# Refining a nanobody against a streptococcal ABC transporter

The target was an ABC transporter from Streptococcus, of which this sequence may be a single domain. The site was a helical surface with acidic residues at one end and a largely hydrophobic patch at the other.

Target sequence: MIEDVIDAINGLIYLIEKFKINGLQVQVDYLKHLEQELRENSVPDLTTRQKMTIYNQLFPPRGGLSDINYWTNDFESRKQINEQLNTLKTVISDYLLLD

Starting nanobody: EVQLVESGGRLVRTGGSLRLSCAASGRTSAILVMGWFRQAPGKEREVVAAIDTVDGGTWHADFVKGRFTISRDNAKNTVYLQMNSLKPEDTAVYYCAAGVPTPSGFRYSYWGQGTQVTVSS

The predicted pose of the binder on its target:
């Protein structure tokens, strides 16, 4: 659902900024761009080509959201935050790869 | 998909206490904020309290400050609203909601069906 994707974008940006996860400014910019596209009256939905272009920027073979990970000494916090990061990024990738 | 189920609403006397529960299931790692809202007959729905599921930070509306407390269990899938010193004006349907922080506030995309709280004189 588009609302779930918008939630995932906002949630992912929140976590990246809150925990100061480095090296993702390009991806954060693309996430903000994607949210704007989804919130504006863009009907019909993004094309397969548009989705793949955004996907390749967000999820490059190395780096980007593909490798997103948060390190902290506290195991429970590390586990929880990484589960949230992985869940949120998966909502976004599933949307972009679905056609 | 996230499902929210409230429980605990019932009739209580003025000055009494009540604890509401909200169990979340499904893709719960996508939830970064949970909150309680209420709606009295003929009135607009209003936020009562919220909790950030990431750092545990809480917020309570001024009209319930010192009387109601939002909390979350260790498993992080259930939130509670402890309601003390209840007044007739607290009579409402109480809703659990879940979502994410945004730059302008919170975005609540998931809602429970509500649980009735009635406070009698």
């Amino acid at each position: 659902m588009i609302e779930d994707v918008i939630d995932a974008i906002n949630g992912l940006i929140y976590l990246i900024e809150k925990f100061k996860i480095n090296g993702l400014q390009v991806q954060v910019d693309y996430l903000k761009h994607l949210e704007q596209e989804l919130r504006e009256n863009s009907v019909p939905d993004l094309t397969t080509r548009q989705k793949m272009t955004i996907y390749n920027q967000l999820f490059p073979p190395r780096g980007g959201l593909s490798d997103i990970n948060y390190w902290t000494n506290d195991f429970e916090s590390r586990k929880q935050i990484n589960e949230q990061l992985n869940t949120l990024k998966t909502v976004i990738s599933d949307y972009l790869l679905l056609d | 998909e996230v499902q929210l189920v409230e429980s605990g609403g019932r009739l209580v006397r003025t000055g009494g206490s009540l604890r509401l529960s909200c169990a979340a299931s499904g893709r719960t790692s996508a939830i970064l904020v949970m909150g309680w809202f209420r709606q009295a007959p003929g009135k607009e729905r209003e936020v009562v309290a919220a909790i950030d599921t990431v750092d545990g930070g809480t917020w309570h509306a001024d009209f319930v400050k010192g009387r109601f407390t939002i909390s979350r269990d260790n498993a992080k899938n259930t939130v509670y609203l402890q309601m003390n010193s209840l007044k007739p004006e607290d009579t409402a349907v109480y809703y659990c909601a879940a979502g994410v922080p945004t730059p302008s506030g919170f975005r609540y995309s998931y809602w429970g069906q509500g649980t009735q709280v009635t406070v009698s004189s």

All structures and binding effects described here were predicted by computer, not measured in a laboratory. Numbering runs sequentially along each chain rather than following an antibody scheme.

The 121-residue binder met the site with all three of its variable loops, CDR1, CDR2 and CDR3. Each variant was made from, and compared with, the current lead, meaning the best design up to that point.

## 1. R27Q/D55K/P101R

The binder was modified through R27Q/D55K/P101R, and its predicted affinity fell sharply. Binder Arg27 had rested on target Thr87 and Val91, Asp55 had formed a salt bridge with target Lys18, and Pro101 had lain against target Tyr14. The variant could not be placed reliably on the target. Putting a lysine beside Lys18 probably turned attraction into repulsion, though any of the mutations could have contributed.

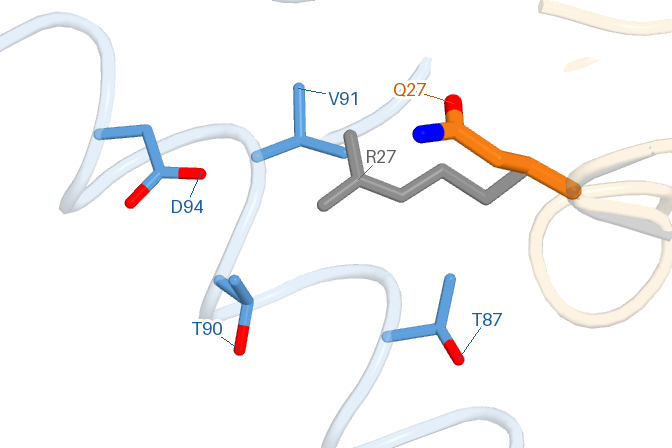
R27Q, laid onto the earlier design's pose, with the old side chain in gray, the new one in orange and target Thr87, Thr90, Val91 and Asp94 in blue. These views use one predicted model apiece and draw its polar contacts as dashes; only those that persist from model to model count as bonds in the text.

## 2. R107Y

Compared with the current lead, the binder carrying R107Y showed a large loss of predicted affinity. Arg107, in CDR3, had formed salt bridges with target Glu3 and Asp7 and leaned on Ile6, despite the like charge of target Arg39 nearby. No dependable binding mode emerged with tyrosine. This single change suggested that the acidic pair needed a positive partner, which a neutral ring could not supply.

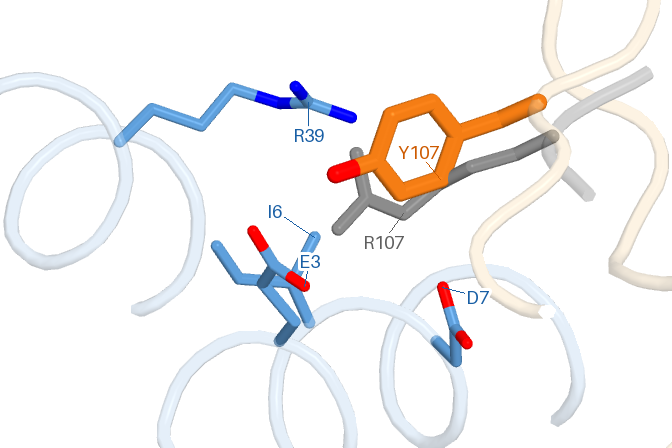
R107Y beside target Glu3, Ile6, Asp7 and Arg39.

## 3. R27Q/R107L

Against the target, the R27Q/R107L form was predicted to perform far worse than the current lead. Leucine might have suited target Ile6, but it offered no charge to Glu3 and Asp7, and the modelled complex was uncertain. The cost of replacing binder Arg27, which had touched target Thr87 and Val91, could not be separated out.

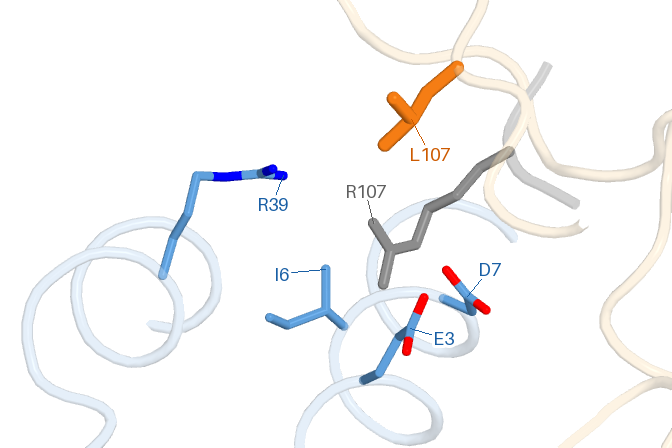
R107L with target Glu3, Ile6, Asp7 and Arg39.

## 4. D52R/P103L/R107F

When D52R/P103L/R107F was introduced, predicted binding weakened greatly. Binder Asp52 had hydrogen-bonded to target Tyr14, while Pro103 had only grazed target Asn10. The new contacts could not be read with confidence. Losing the charge at binder position 107 was again a plausible cause, perhaps compounded by a long arginine replacing the short Asp52.

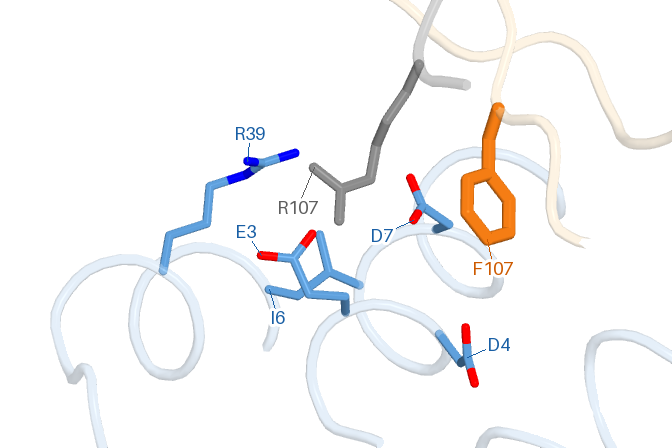
R107F near target Glu3, Asp4, Ile6, Asp7 and Arg39.

## 5. S29G/V54L

Assessed for binding, the S29G/V54L variant was predicted to hold the target much less strongly than the current lead. Ser29, in CDR1, had sat against target Gln84 and Thr87, and Val54, in CDR2, against target Leu15, Lys18 and Phe19. No convincing complex was obtained. Glycine loosens a loop, and leucine branches farther from the backbone than valine, so either flexibility or shape might have been responsible.

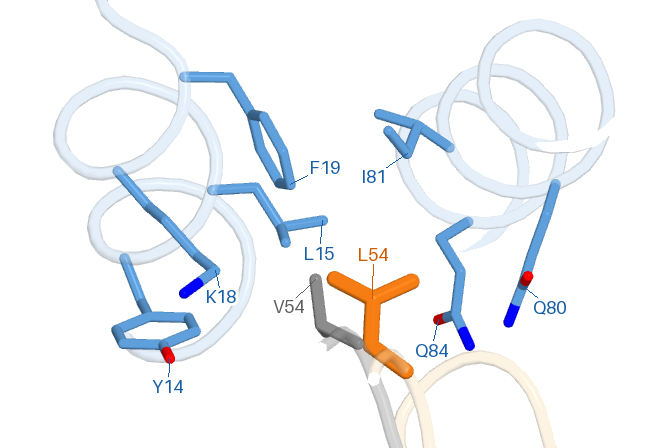
V54L among target residues including Tyr14, Leu15, Lys18 and Phe19.

## 6. R27N/V100N

With R27N/V100N, the binder's computed affinity fell, leaving the starting design as the current lead. Val100, in CDR3, had covered target Asp7 and Gly11, where glycine's lack of a side chain lets a partner approach the helix closely. Polar asparagine may have been costly to bury there, and the shorter residue at binder position 27 may have missed target Thr87 and Val91. The variant's placement was too uncertain to tell.

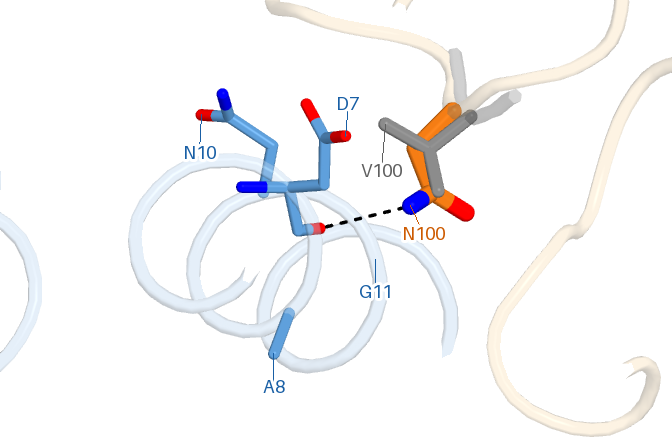
V100N facing target Asp7, Ala8, Asn10 and Gly11.

## 7. A30M

In comparison with the current lead, the binder carrying A30M gained predicted affinity. Ala30, in CDR1, had scarcely reached target Thr87 and Leu88, whereas methionine extended to Asp4 and Val91. Its long, flexible side chain probably filled space that alanine had left open. Elsewhere, binder Arg27 lost contact with target Val91, and binder Arg107 no longer sat close to the like-charged target Arg39. A30M was carried forward.

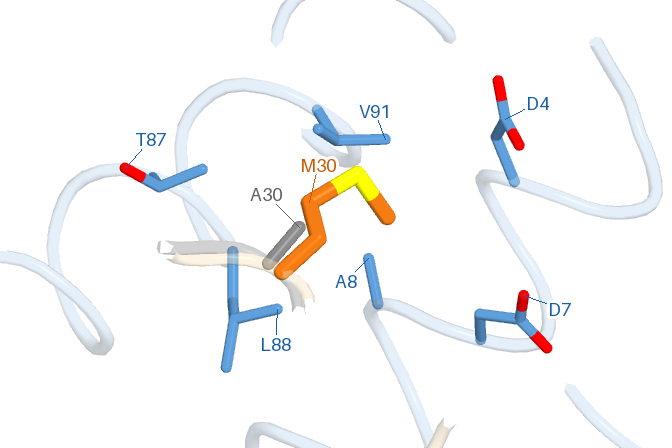
A30M with target Asp4, Asp7, Ala8, Thr87, Leu88 and Val91.

## 8. S29G/V54I/R107K

The S29G/V54I/R107K form performed better than the current lead in predicted binding. Binder Ile54 kept valine's contacts with target Leu15, Lys18 and Phe19 and added Tyr14 and Ile81. Isoleucine retains valine's branch near the backbone while adding a carbon, which may have filled this patch better. Binder Lys107 preserved the salt bridges to target Glu3 and Asp7 but left Ile6, and Gly29 only brushed the target.

Elsewhere, binder Arg27 gained a salt bridge to target Asp4, and Met30 exchanged target Val91 for Ala8 and Thr87. Binder Leu32 lost target Gln84, and Thr53 lost its backbone hydrogen bond to target Gln80. No single mutation could be credited, and all three were carried forward.

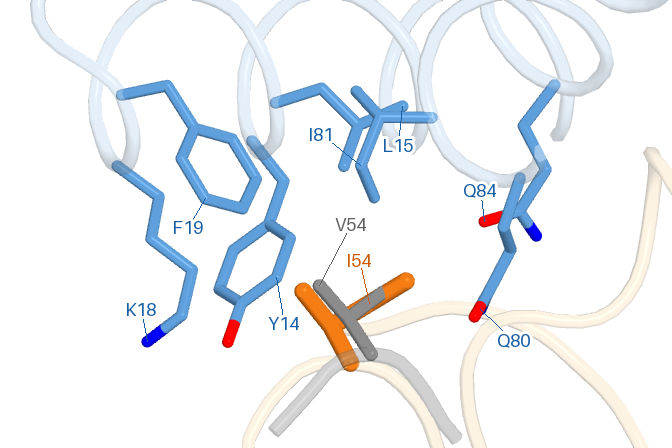
V54I among target residues including Tyr14, Leu15, Lys18, Phe19 and Ile81.

## 9. I31L/L32R/S109K

Once I31L/L32R/S109K was introduced, modelled binding became far weaker. Binder Ile31 had made a backbone hydrogen bond to target Gln84, Leu32 had nestled against target Gly11, Tyr14 and Leu15, and Ser109 had hydrogen-bonded to target Asp7. The variant had no trustworthy orientation. Forcing a charged arginine into Leu32's largely nonpolar surroundings was one likely problem.

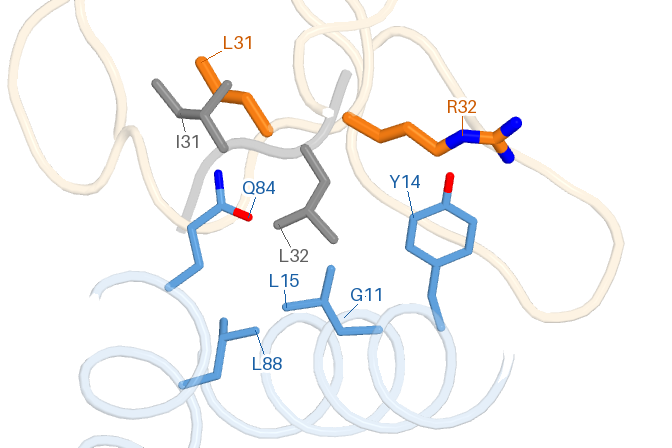
L32R and I31L near target Gly11, Tyr14, Leu15, Gln84 and Leu88.

## 10. G29S/M30S/K107R

The G29S/M30S/K107R variant was predicted to bind much less strongly than the current lead. Its contacts could not be assigned reliably. Binder positions 29 and 107 reverted to their starting residues, while a small polar serine replaced the methionine that had touched target Asp4, Ala8 and Thr87. Because Ser29 and Arg107 had been tolerated in variant 7, suspicion fell on M30S, although that earlier design lacked Ile54.

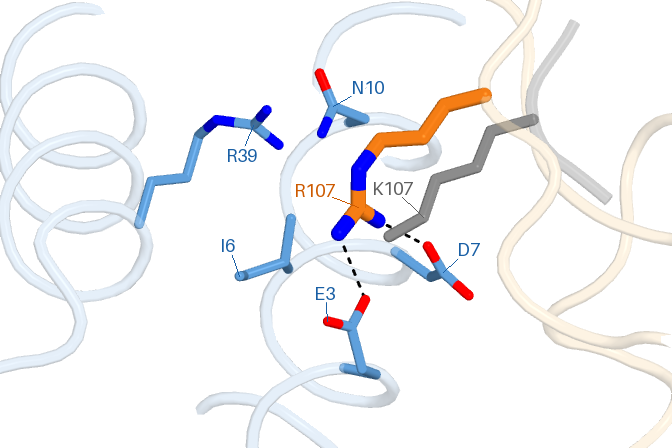
K107R beside target Glu3, Ile6, Asp7, Asn10 and Arg39.

## 11. P101W/Y110S

The binder was altered through P101W/Y110S, and its expected affinity dropped steeply. In CDR3, Pro101 had lain against target Tyr14, and Tyr110 had hydrogen-bonded to target Asp4. No clear binding mode remained. Tryptophan may have been too bulky or lacked proline's restraint on the loop, and serine's hydroxyl probably could not reach as far as tyrosine's.

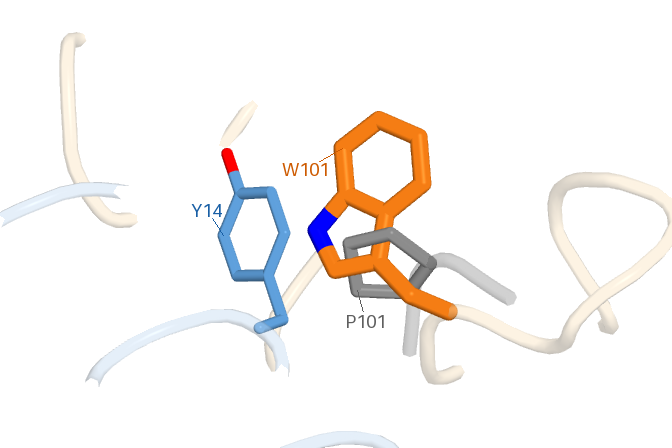
P101W next to target Tyr14.

## 12. G29A/T53S

Relative to the current lead, the binder carrying G29A/T53S showed essentially no change in predicted affinity. Binder Ala29 settled against target Gln84 and Thr87 more closely than glycine had, with a backbone hydrogen bond to Gln84. Ser53, like threonine, only skimmed target Gln80. Binder Val100 gained target Gly11, but Arg27 lost its salt bridge to target Asp4 and Met30 lost target Ala8. These shifts may have cancelled out, and the mutations were not kept.

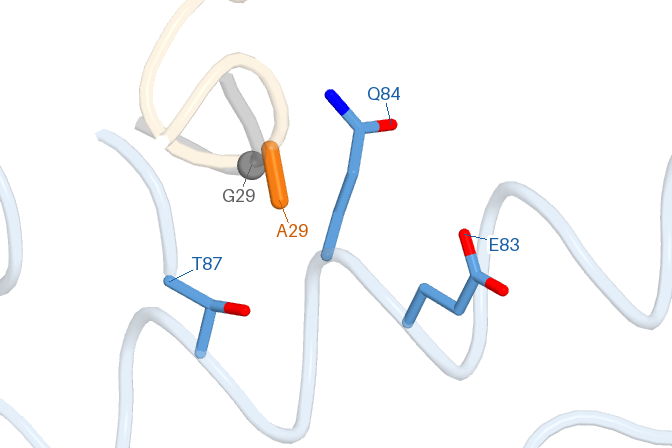
G29A with target Glu83, Gln84 and Thr87.

## 13. Y108F

Against the target, the Y108F form was predicted to perform on a par with the current lead. Neither ring at this CDR3 position made lasting contact with the target, which probably explained why the hydroxyl was dispensable. Binder Val100 gained target Gly11, while Arg27 lost its salt bridge to target Asp4. The current lead was retained.

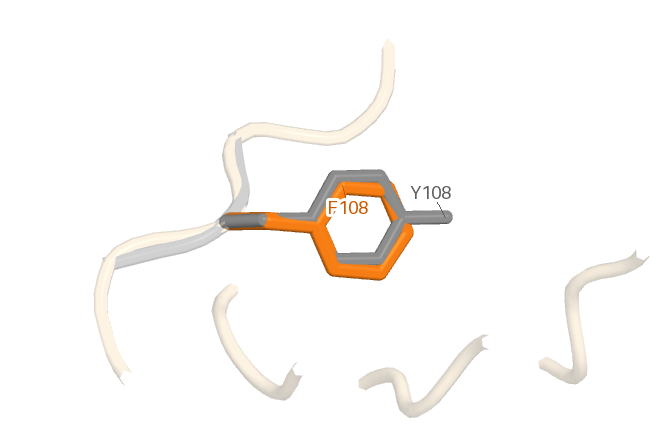
Y108F, with no target residue close enough to be drawn.

## 14. D52M/T102W/K107F

When D52M/T102W/K107F was introduced, computed binding weakened severely. Binder Asp52 had hydrogen-bonded to target Tyr14, Thr102 had touched target Asn10, and Lys107 had paired with target Glu3 and Asp7. Hydrophobic side chains replaced all three, and no credible complex emerged. The result fitted the earlier losses with uncharged residues at position 107, without isolating that cause.

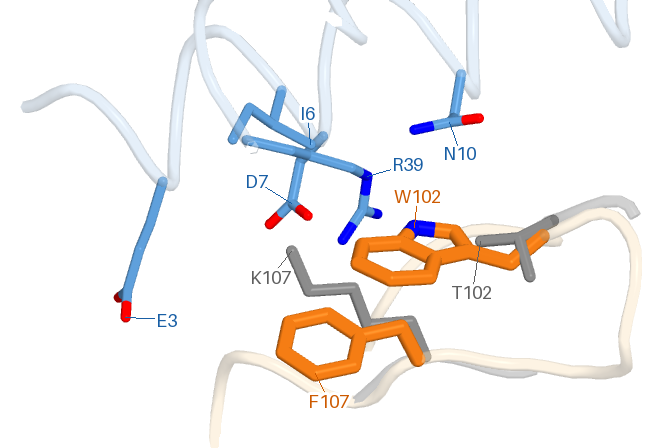
T102W and K107F near target Glu3, Ile6, Asp7, Asn10 and Arg39.

## 15. D52N

Assessed for binding, the D52N variant was predicted to bind far less strongly than the current lead. Asparagine is close to aspartate in size and could in principle have kept the hydrogen bond from CDR2 to target Tyr14, yet the binder could not be positioned with confidence. The contacts did not explain so large a loss, and the current lead stood.

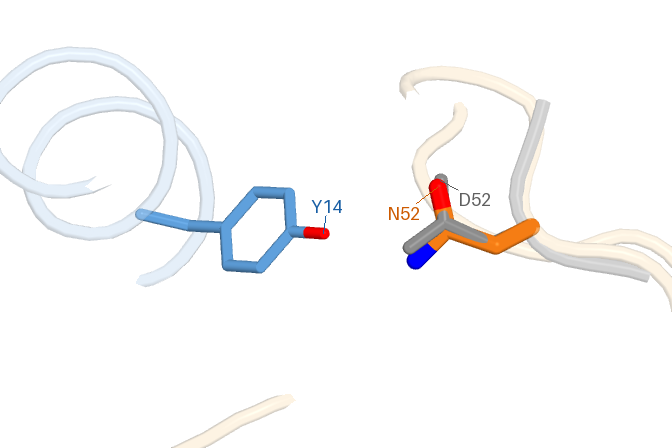
D52N, laid onto the earlier design's pose, beside target Tyr14.

## 16. D52N/F106Y

The binder was modified through D52N/F106Y, and its predicted affinity rose. Binder Asn52 kept the hydrogen bond to target Tyr14, while Tyr106, like the phenylalanine before it, had no persistent target contact. Binder Gly29 gained a backbone hydrogen bond to target Gln84, and Val100 gained target Gly11. Binder Arg27 lost its salt bridge to target Asp4, and Ile54 lost target Lys18.

Comparison with variant 15 isolated F106Y as the helpful change, at least alongside Asn52. Its hydroxyl may have influenced loop shape, but the contacts revealed no mechanism. Both mutations were kept.

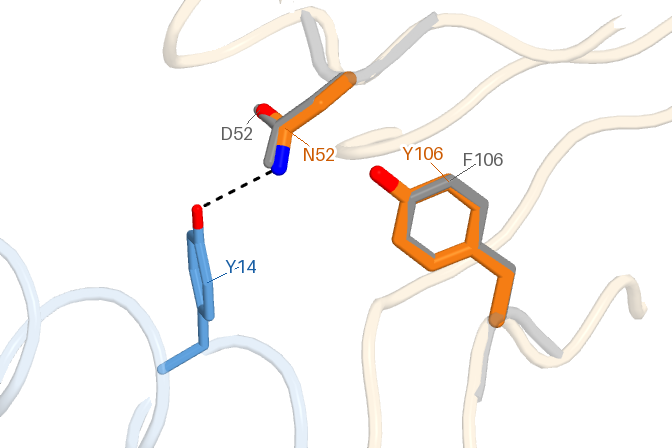
D52N and F106Y with target Tyr14.

## What the predictions favored

The best design overall was variant 16, which carried S29G/A30M/D52N/V54I/F106Y/R107K. It had a confidently modelled interface and was predicted to bind far better than the starting nanobody.

Final sequence: EVQLVESGGRLVRTGGSLRLSCAASGRTGMILVMGWFRQAPGKEREVVAAINTIDGGTWHADFVKGRFTISRDNAKNTVYLQMNSLKPEDTAVYYCAAGVPTPSGYKYSYWGQGTQVTVSS

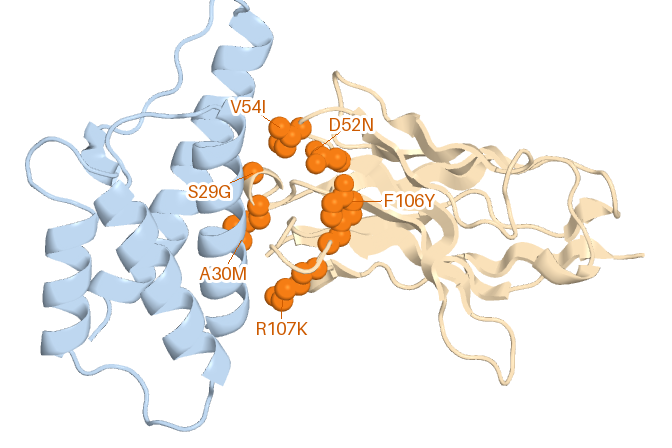
The whole final complex, with the target in pale blue, the binder in pale orange and side chains that differ from the start as orange spheres.

At the target's acidic end, the predictions favored lysine or arginine at binder position 107, facing Glu3 and Asp7. Binder Ser109 and Tyr110 added hydrogen bonds to target Asp7 and Asp4, and a long, flexible methionine at position 30 reached across target Asp4, Ala8 and Thr87.

Around target Gly11, Tyr14, Leu15 and Phe19, the favored binder presented moderately sized nonpolar residues: Leu32, Ile54, Val100 and Pro101. Beside them, binder Asp55 paired with target Lys18, and position 52 offered a short hydrogen-bonding side chain to target Tyr14, either aspartate or, when accompanied by binder Tyr106, asparagine.

The predictions most clearly disfavored removing the charge at position 107 and making D52N alone. Combined mutations gave less direct warnings against placing charged or very bulky residues on the hydrophobic patch, reversing the charge of binder Asp55, making Val100 polar, or shortening Met30 or Tyr110.